Nanobody substitutions against a Pseudoalteromonas solute-binding protein

A loop proline, ringed by side chains from all three CDRs of the nanobody, is the landmark of this site. The target is a solute-binding protein family 3/N-terminal domain-containing protein from Pseudoalteromonas. All structures and effects described here come from computation, and none from experiment.

Target sequence: MHTLYAVSAIVLLMMQLWSSSSWGTPAPLRICFERWWPYSYVDESMQAKGIEVDLIRYALSHSGTDVIFTELPYKRCVEAVNQGKLDFTLHVDETDGLAMLDQSFVNWELTLAVAIKRQESFYEQAVQRSPIILIAEEYPYPDEVYSALKALNADIVTRSYYESTDAQAKSFFATLSDSRVDAIVVDRTWAAKIIHDFDLPVALLHNLHIEPQYIGYHPNNEKKALRLQHLLSSIPESVKKEIERRYQQP

Starting nanobody (VHH): QLQLVESGGGLVQPGGSLRLSCEASGFTGNVGAMAWYRQAPGKQRELVAFITSAGYTNYADSVKGRFTISRDNAKNTVYLQMNSLRPEDTAIYYCAKLRPRGPLAYPSYWGKGTPVTVSS

In silico complex, binder last:
Amino acid sequence: MHTLYAVSAIVLLMMQLWSSSSWGTPAPLRICFERWWPYSYVDESMQAKGIEVDLIRYALSHSGTDVIFTELPYKRCVEAVNQGKLDFTLHVDETDGLAMLDQSFVNWELTLAVAIKRQESFYEQAVQRSPIILIAEEYPYPDEVYSALKALNADIVTRSYYESTDAQAKSFFATLSDSRVDAIVVDRTWAAKIIHDFDLPVALLHNLHIEPQYIGYHPNNEKKALRLQHLLSSIPESVKKEIERRYQQP
Amino acid sequence: QLQLVESGGGLVQPGGSLRLSCEASGFTGNVGAMAWYRQAPGKQRELVAFITSAGYTNYADSVKGRFTISRDNAKNTVYLQMNSLRPEDTAIYYCAKLRPRGPLAYPSYWGKGTPVTVSS
């Protein structure tokens, strides 16, 4: 009787010690992003969502490492990574002064938006007369975009574009339906969401510019970076496509 | 780390000229689009001009024809030549790196600013 209770107590104590050592999991990765639907955003429930968020969670789910996402303005994300307060920031390129993982899951894509009835005829009509093309005044487009507009012999008009509310976005696209402009240079993913959400009679043409965006880190954090890079590289292509499909509209 | 250092500000009479400089350091490769902003007392900071890495320029309407932005990629320096200065050009002038992303472009790095005063 006494020996059975003593053995049971020792086994329970040893199980608690063993469980405590297995609970010594690695500290979570701390990842920052600025909102960029559908890649990374915070939903109505204050939960991080998006294609890139889901990919990172999938990659880490097999490693026993948790992740904490923080939504901050981009410059604060970069500052926090440089100061060692956060491990990674999403959506960097070579001009941001951070080290980068070798994979990109996000493209910055620029295209022309046109009235949907002009989708198939825009370029043919542009040969016959200079199109009127609207651009954002305060937006430093890549050189490829300016070269494309020059090749079209476009008459460029500008509008101030500091922030985009739903009303400002609808007004921006209304210039197409009012025939005030023939096309607008837009970010593809932003424009696609607005067109869908408001059922606008607007089509997006093929891209003028595609630029991959990367996950950024401080060079002193290379060990965590190589680990995350390896886990991301192991995501099956079928899983990547399924995650991307979650955010597409039919 | 990318650092931006402005110089060339000062006191000038109306109709005068100043040339601002912004030297960028601590980057590798293309620094991208650069801009000048200004902030007058009691006002929000506003874009004055930007220049892309290949030299495409854009100006606020209030300075078109009077100000010229330029860059020297070999020196990693961006300039703002300000001519025909007016009292309303009085402000602290900031150099910034512009980062376009999605539908927005925003300053990702700032200099500390250089004051410009235009008065009799």

Numbering is sequential along each chain and follows no antibody scheme. The proline is target Pro140, next to Glu138 and Tyr139. In the starting design, the binder's CDR2 lies against this loop and the helical target residues Asp143 and Tyr146. CDR3 reaches an acidic patch formed by target Glu34, Asp93 and Asp96.

1. There is reason to expect that V31S/P107Q makes binding to the target much weaker. Binder Val31 only grazes target Thr95, as binder Pro107 does target Lys75, and the variant cannot be placed reliably on the target. Such light contacts do not explain the loss, although either residue may help shape its own loop. The starting sequence remains the working design.

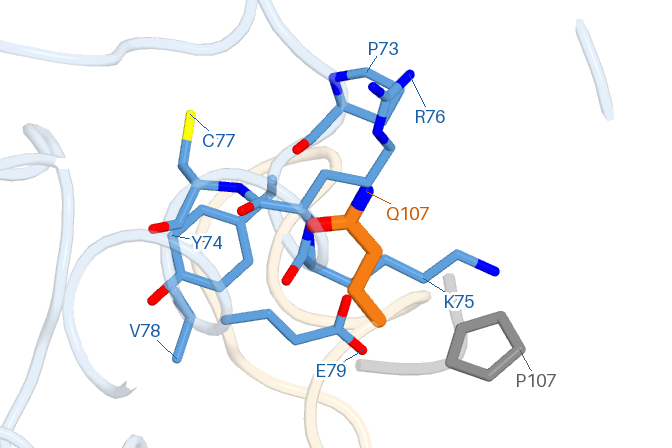
P107Q is laid onto the earlier design's pose, with the old side chain gray, the new one orange, and target residues including Tyr74, Lys75 and Val78 blue. The close-ups each come from a single predicted structure, whose polar contacts are dashed; the description keeps to bonds found in a majority of the models.

2. S53P probably improves binding, according to the prediction. Serine and proline at this CDR2 position both make only marginal contact with target Asp143. Elsewhere, binder Arg99 trades its salt bridge with target Asp96 for one with Glu34, and binder Arg101 takes over its hydrogen bond to target Gln213. Proline restricts the backbone, so it may help by steadying CDR2. S53P joins the working design.

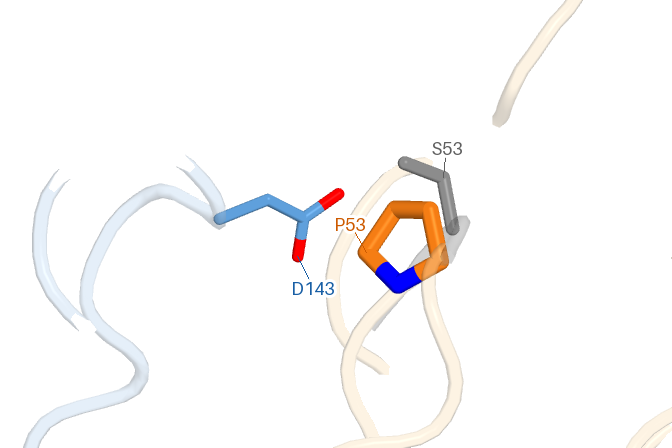
S53P is shown beside target Asp143.

3. With F27N, interaction with the target is predicted to be essentially unaffected. Binder Phe27 in CDR1 rests against target Thr95, whereas asparagine hydrogen-bonds to that residue's backbone. The polar contact appears to be a fair exchange for the packing. The working design keeps Phe27.

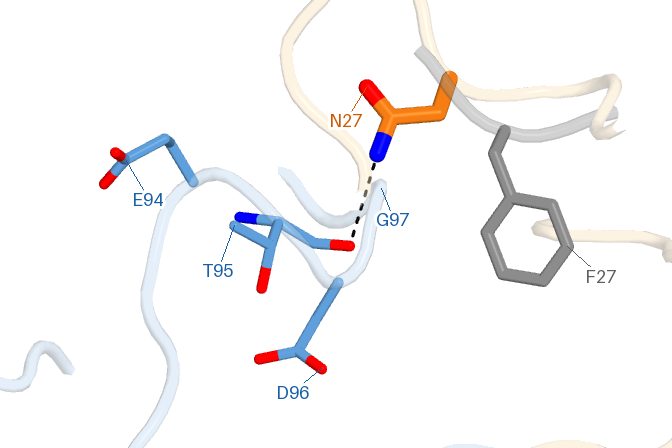
F27N is shown with the target loop from Glu94 to Gly97.

4. Modelling suggests that, with F50M/A54Q, the binder loses much of its affinity for the target. The ring of binder Phe50 spans target Glu138, Tyr139 and Pro140, while methionine reaches only Pro140. Binder Gln54 sits against target Asp143, as alanine does. Replacing a broad, flat ring with a flexible chain is a plausible cause, but the two substitutions are not tested separately. Neither is kept.

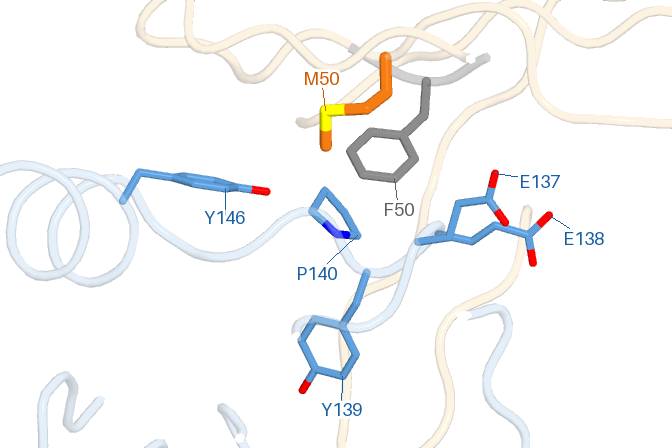
F50M is shown with target Glu138, Tyr139 and Pro140.

5. The likely effect of P100L/S108A is that predicted binding gets stronger. In CDR3, Leu100 meets the same target residues as proline: Trp108, Tyr139 and Pro140. Binder residue 108 merely brushes target Tyr74 and Lys75 in either form. Binder Arg101 also gains a salt bridge to target Glu34, and binder Thr28 a hydrogen bond to the backbone of target Glu94. Leucine may fit the largely nonpolar surface better, though the gain belongs to the pair. Both enter the working design.

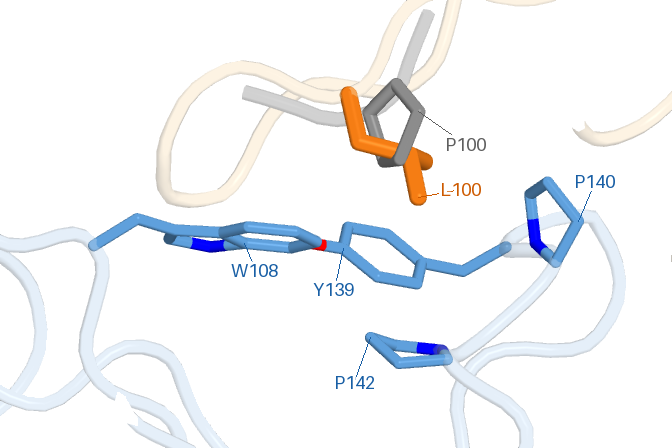
P100L is shown with target Trp108, Tyr139, Pro140 and Pro142.

6. The sequence containing R99W/Y109K is predicted to bind the target far more loosely. Binder Arg99 forms salt bridges with target Glu34 and Asp93 and a hydrogen bond to the His91 backbone. Tryptophan still contacts target Tyr74 and Asp93 but has no charge to offer. Binder Tyr109 lies against target Tyr74, Lys75 and Asp96, hydrogen-bonding to the last, while lysine finds no stable partner. Either loss could be costly, and the working design is unchanged.

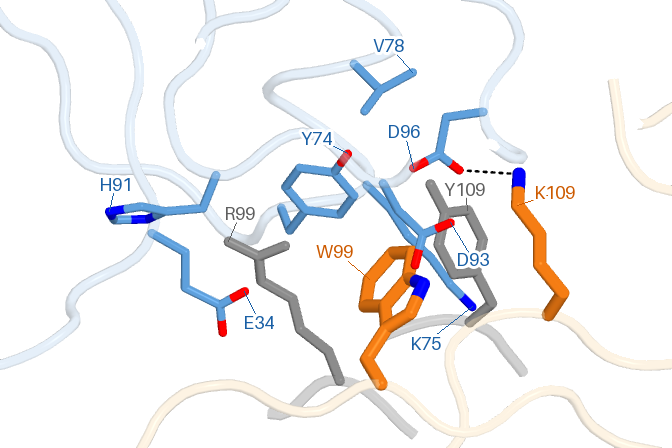
R99W/Y109K is shown with target Glu34, Tyr74, Lys75, His91, Asp93 and Asp96.

7. There is reason to expect that L100I makes binding neither stronger nor weaker. Like leucine, isoleucine nestles against target Trp108, Tyr139 and Pro140, although the backbone of binder Gly102 loses a hydrogen bond to target Trp108. This surface seems to accept either branching pattern. Leu100 stays.

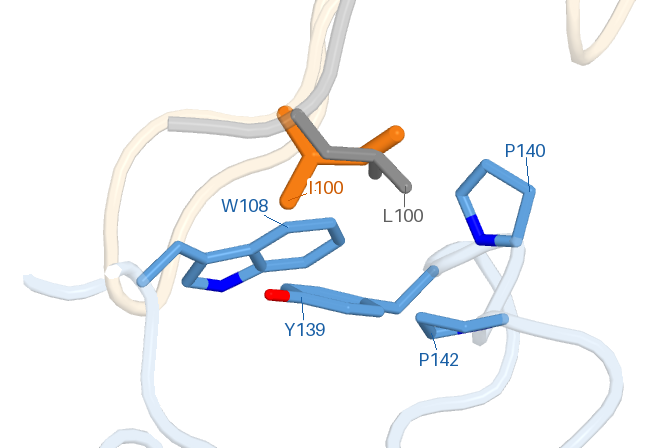
L100I is shown with target Trp108, Tyr139, Pro140 and Pro142.

8. Y56F/L100I probably makes no real difference to modelled binding. Binder Phe56 preserves the tyrosine's contact with target Tyr146 and adds one with Asp143, while binder Ile100 keeps the partners of leucine. Since L100I alone is about neutral, the hydroxyl of binder Tyr56 appears dispensable. Neither substitution is carried forward.

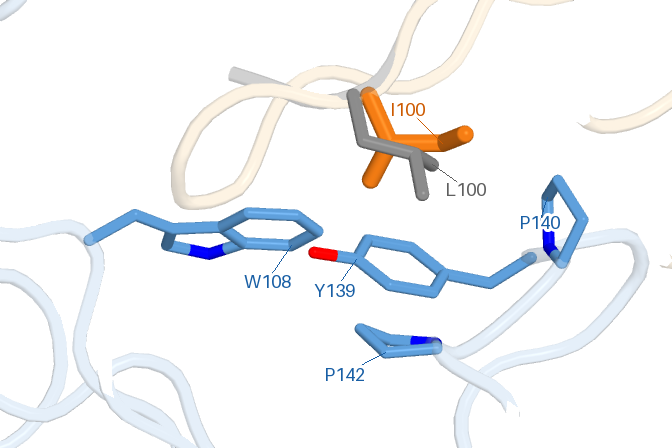
L100I, from the paired variant, is shown with target Trp108, Tyr139, Pro140 and Pro142.

9. With A54G/R101H, interaction with the target is predicted to be favoured. Binder Gly54 gives up alanine's packing against target Asp143 but keeps the backbone hydrogen bond to it. Binder His101 loses arginine's salt bridge to target Glu34 and its packing against Arg35, yet still touches Glu34 and Trp36 and hydrogen-bonds to the Arg35 backbone. These losses do not explain an improvement, though a compact, mostly neutral ring may sit more comfortably near target Arg35. The working design takes both substitutions.

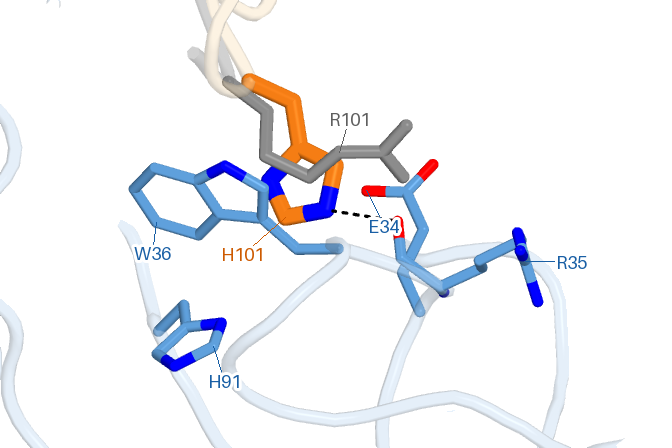
R101H is shown with target Glu34, Arg35, Trp36 and His91.

10. Modelling suggests that Y56L/Y109R costs the binder a great deal of affinity. In the working design, binder Tyr56 meets target Tyr146, and binder Tyr109 meets target Tyr74, Lys75 and Asp96. The variant yields no dependable complex, so its contacts are unknown. It removes both aromatic rings and could bring a positive charge near target Lys75, but these effects cannot be separated. Both tyrosines stay.

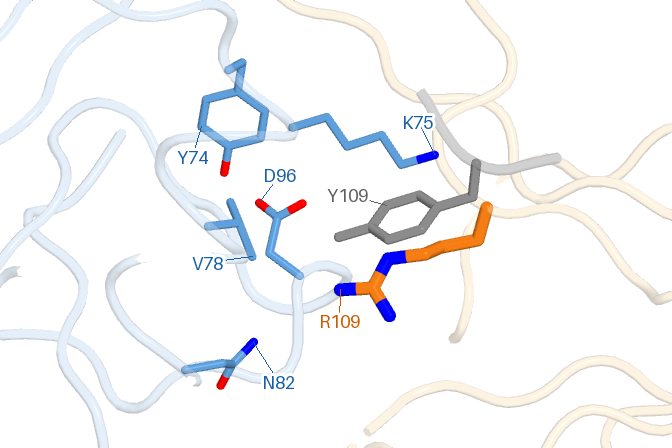
Y109R is shown with target Tyr74, Lys75, Val78, Asn82 and Asp96.

11. The expected effect of L98Y is that binding stays about as strong. Leucine and tyrosine at this CDR3 position both lean on target Pro140, and the larger ring finds no further partner. Binder His101 gains a hydrogen bond to target Glu34, while binder Tyr109 loses its packing against target Tyr74. The working design retains Leu98.

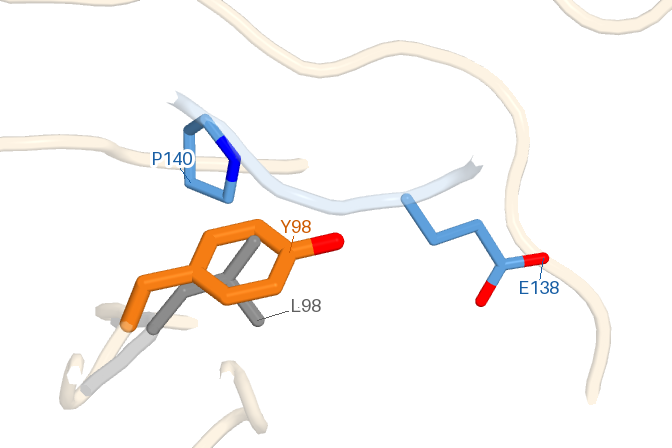
L98Y is shown with target Glu138 and Pro140.

12. The sequence containing T28I is predicted to bind about as tightly as the working design. Isoleucine loses the hydrogen bond from binder Thr28 to the backbone of target Glu94 but adds packing against target Thr95 and Gly97. The main-chain hydrogen bond with target Thr95 survives, which may explain the tolerance. T28I is not kept.

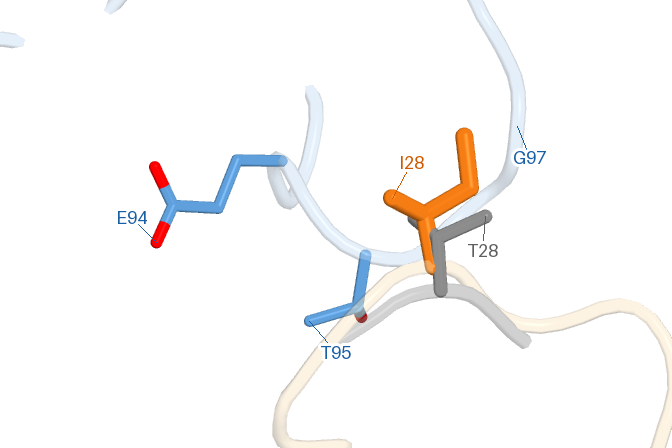
T28I is shown with target Glu94, Thr95 and Gly97.

13. A105V probably impairs binding in the model. Binder Ala105 touches target Tyr139, and valine reaches Pro140 as well. Other contacts appear too, but binder Thr28 loses its hydrogen bonds to target Glu94 and Thr95, and binder Lys97 its salt bridge to target Asp93. The extra bulk may shift how the binder sits, at the expense of contacts elsewhere. Ala105 stays.

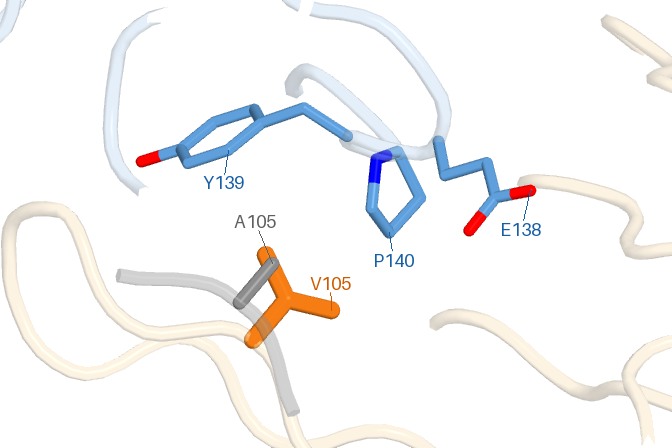
A105V is shown with target Glu138, Tyr139 and Pro140.

14. With G54N/Y109N, interaction with the target is predicted to be disfavoured. Binder Asn54 keeps the backbone hydrogen bond to target Asp143 and adds packing there. Binder Asn109 scarcely reaches target Asp96 and loses the tyrosine's contacts with Tyr74 and Lys75. The salt bridge from binder Lys97 to target Asp96 also goes. The contacts point toward position 109 without excluding a cost at 54. Neither substitution is kept.

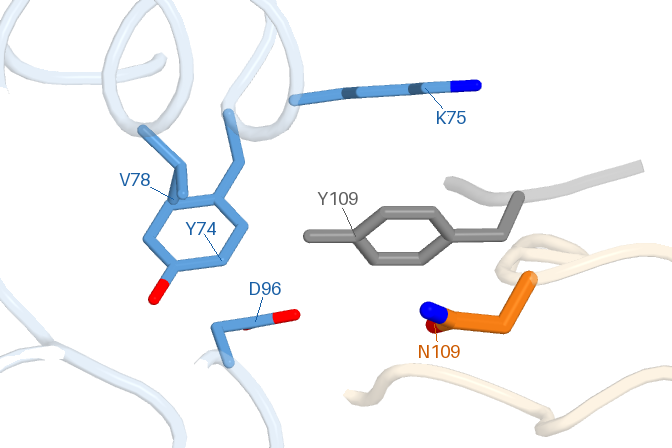
Y109N is shown with target Tyr74, Lys75, Val78 and Asp96.

15. The likely effect of N30G/Y109F is that predicted binding gets weaker. Binder residue 30 only skims target Thr95 either way. Binder Phe109 still covers target Tyr74 and Lys75 and adds Val78, but loses both packing and the hydrogen bond with Asp96. Binder Lys97 and Arg99 also lose their salt bridges to target Asp93. The missing hydroxyl may be responsible, although glycine could also loosen CDR1. The working design is unchanged.

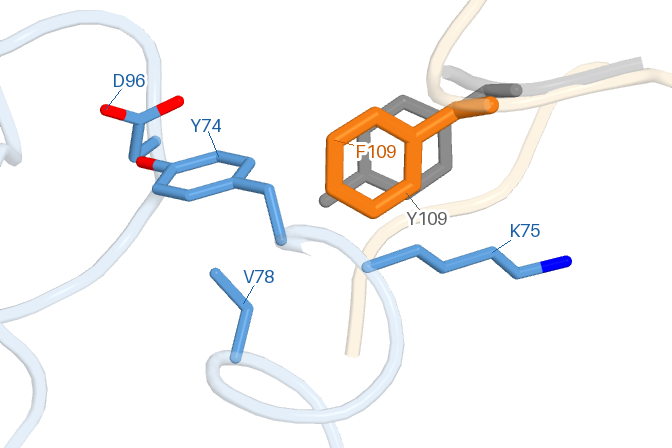
Y109F is shown with target Tyr74, Lys75, Val78 and Asp96.

The best design of the series carries S53P/A54G/P100L/R101H/S108A. It is predicted to bind far better than the start, and its interface is modelled with confidence.

Final sequence: QLQLVESGGGLVQPGGSLRLSCEASGFTGNVGAMAWYRQAPGKQRELVAFITPGGYTNYADSVKGRFTISRDNAKNTVYLQMNSLRPEDTAIYYCAKLRLHGPLAYPAYWGKGTPVTVSS

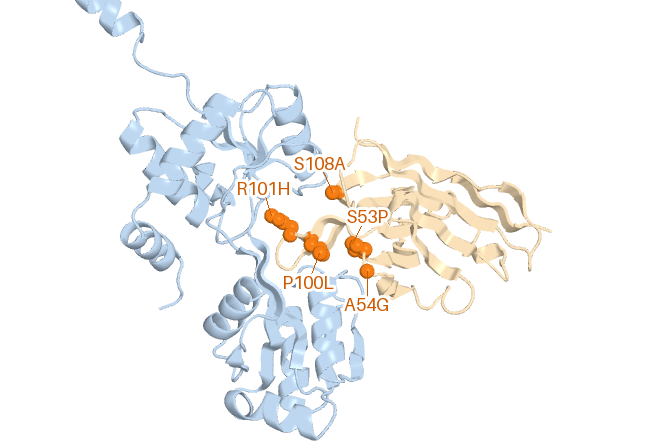
The whole final complex is shown with the target pale blue, the binder pale orange, and the side chains that differ from the start as orange spheres.

The predictions favour a binder that surrounds target Tyr139 and Pro140 with nonpolar side chains: an aromatic ring at binder position 50, leucine or tyrosine at 98, leucine or isoleucine at 100, and a small alanine at 105. In CDR2 they favour Pro53, with Thr52 and the backbone of Gly54 hydrogen-bonding to target Asp143. Either tyrosine or phenylalanine serves at binder position 56, against target Tyr146.

At the acidic patch, the favoured arrangement pairs binder Lys97 and Arg99 with target Glu34, Asp93 and Asp96, while histidine suffices at binder position 101. Binder Tyr109 supplies both a ring for target Tyr74 and Lys75 and a hydrogen bond to Asp96. Every variant replacing it fares worse, though each carries a second substitution.

On the binder, the predictions argue against extra bulk at 105. Less certainly, because the evidence comes from pairs, they also argue against losing the ring at 50, the charge at 99 or the tyrosine at 109, and against replacing Val31 and Pro107 together.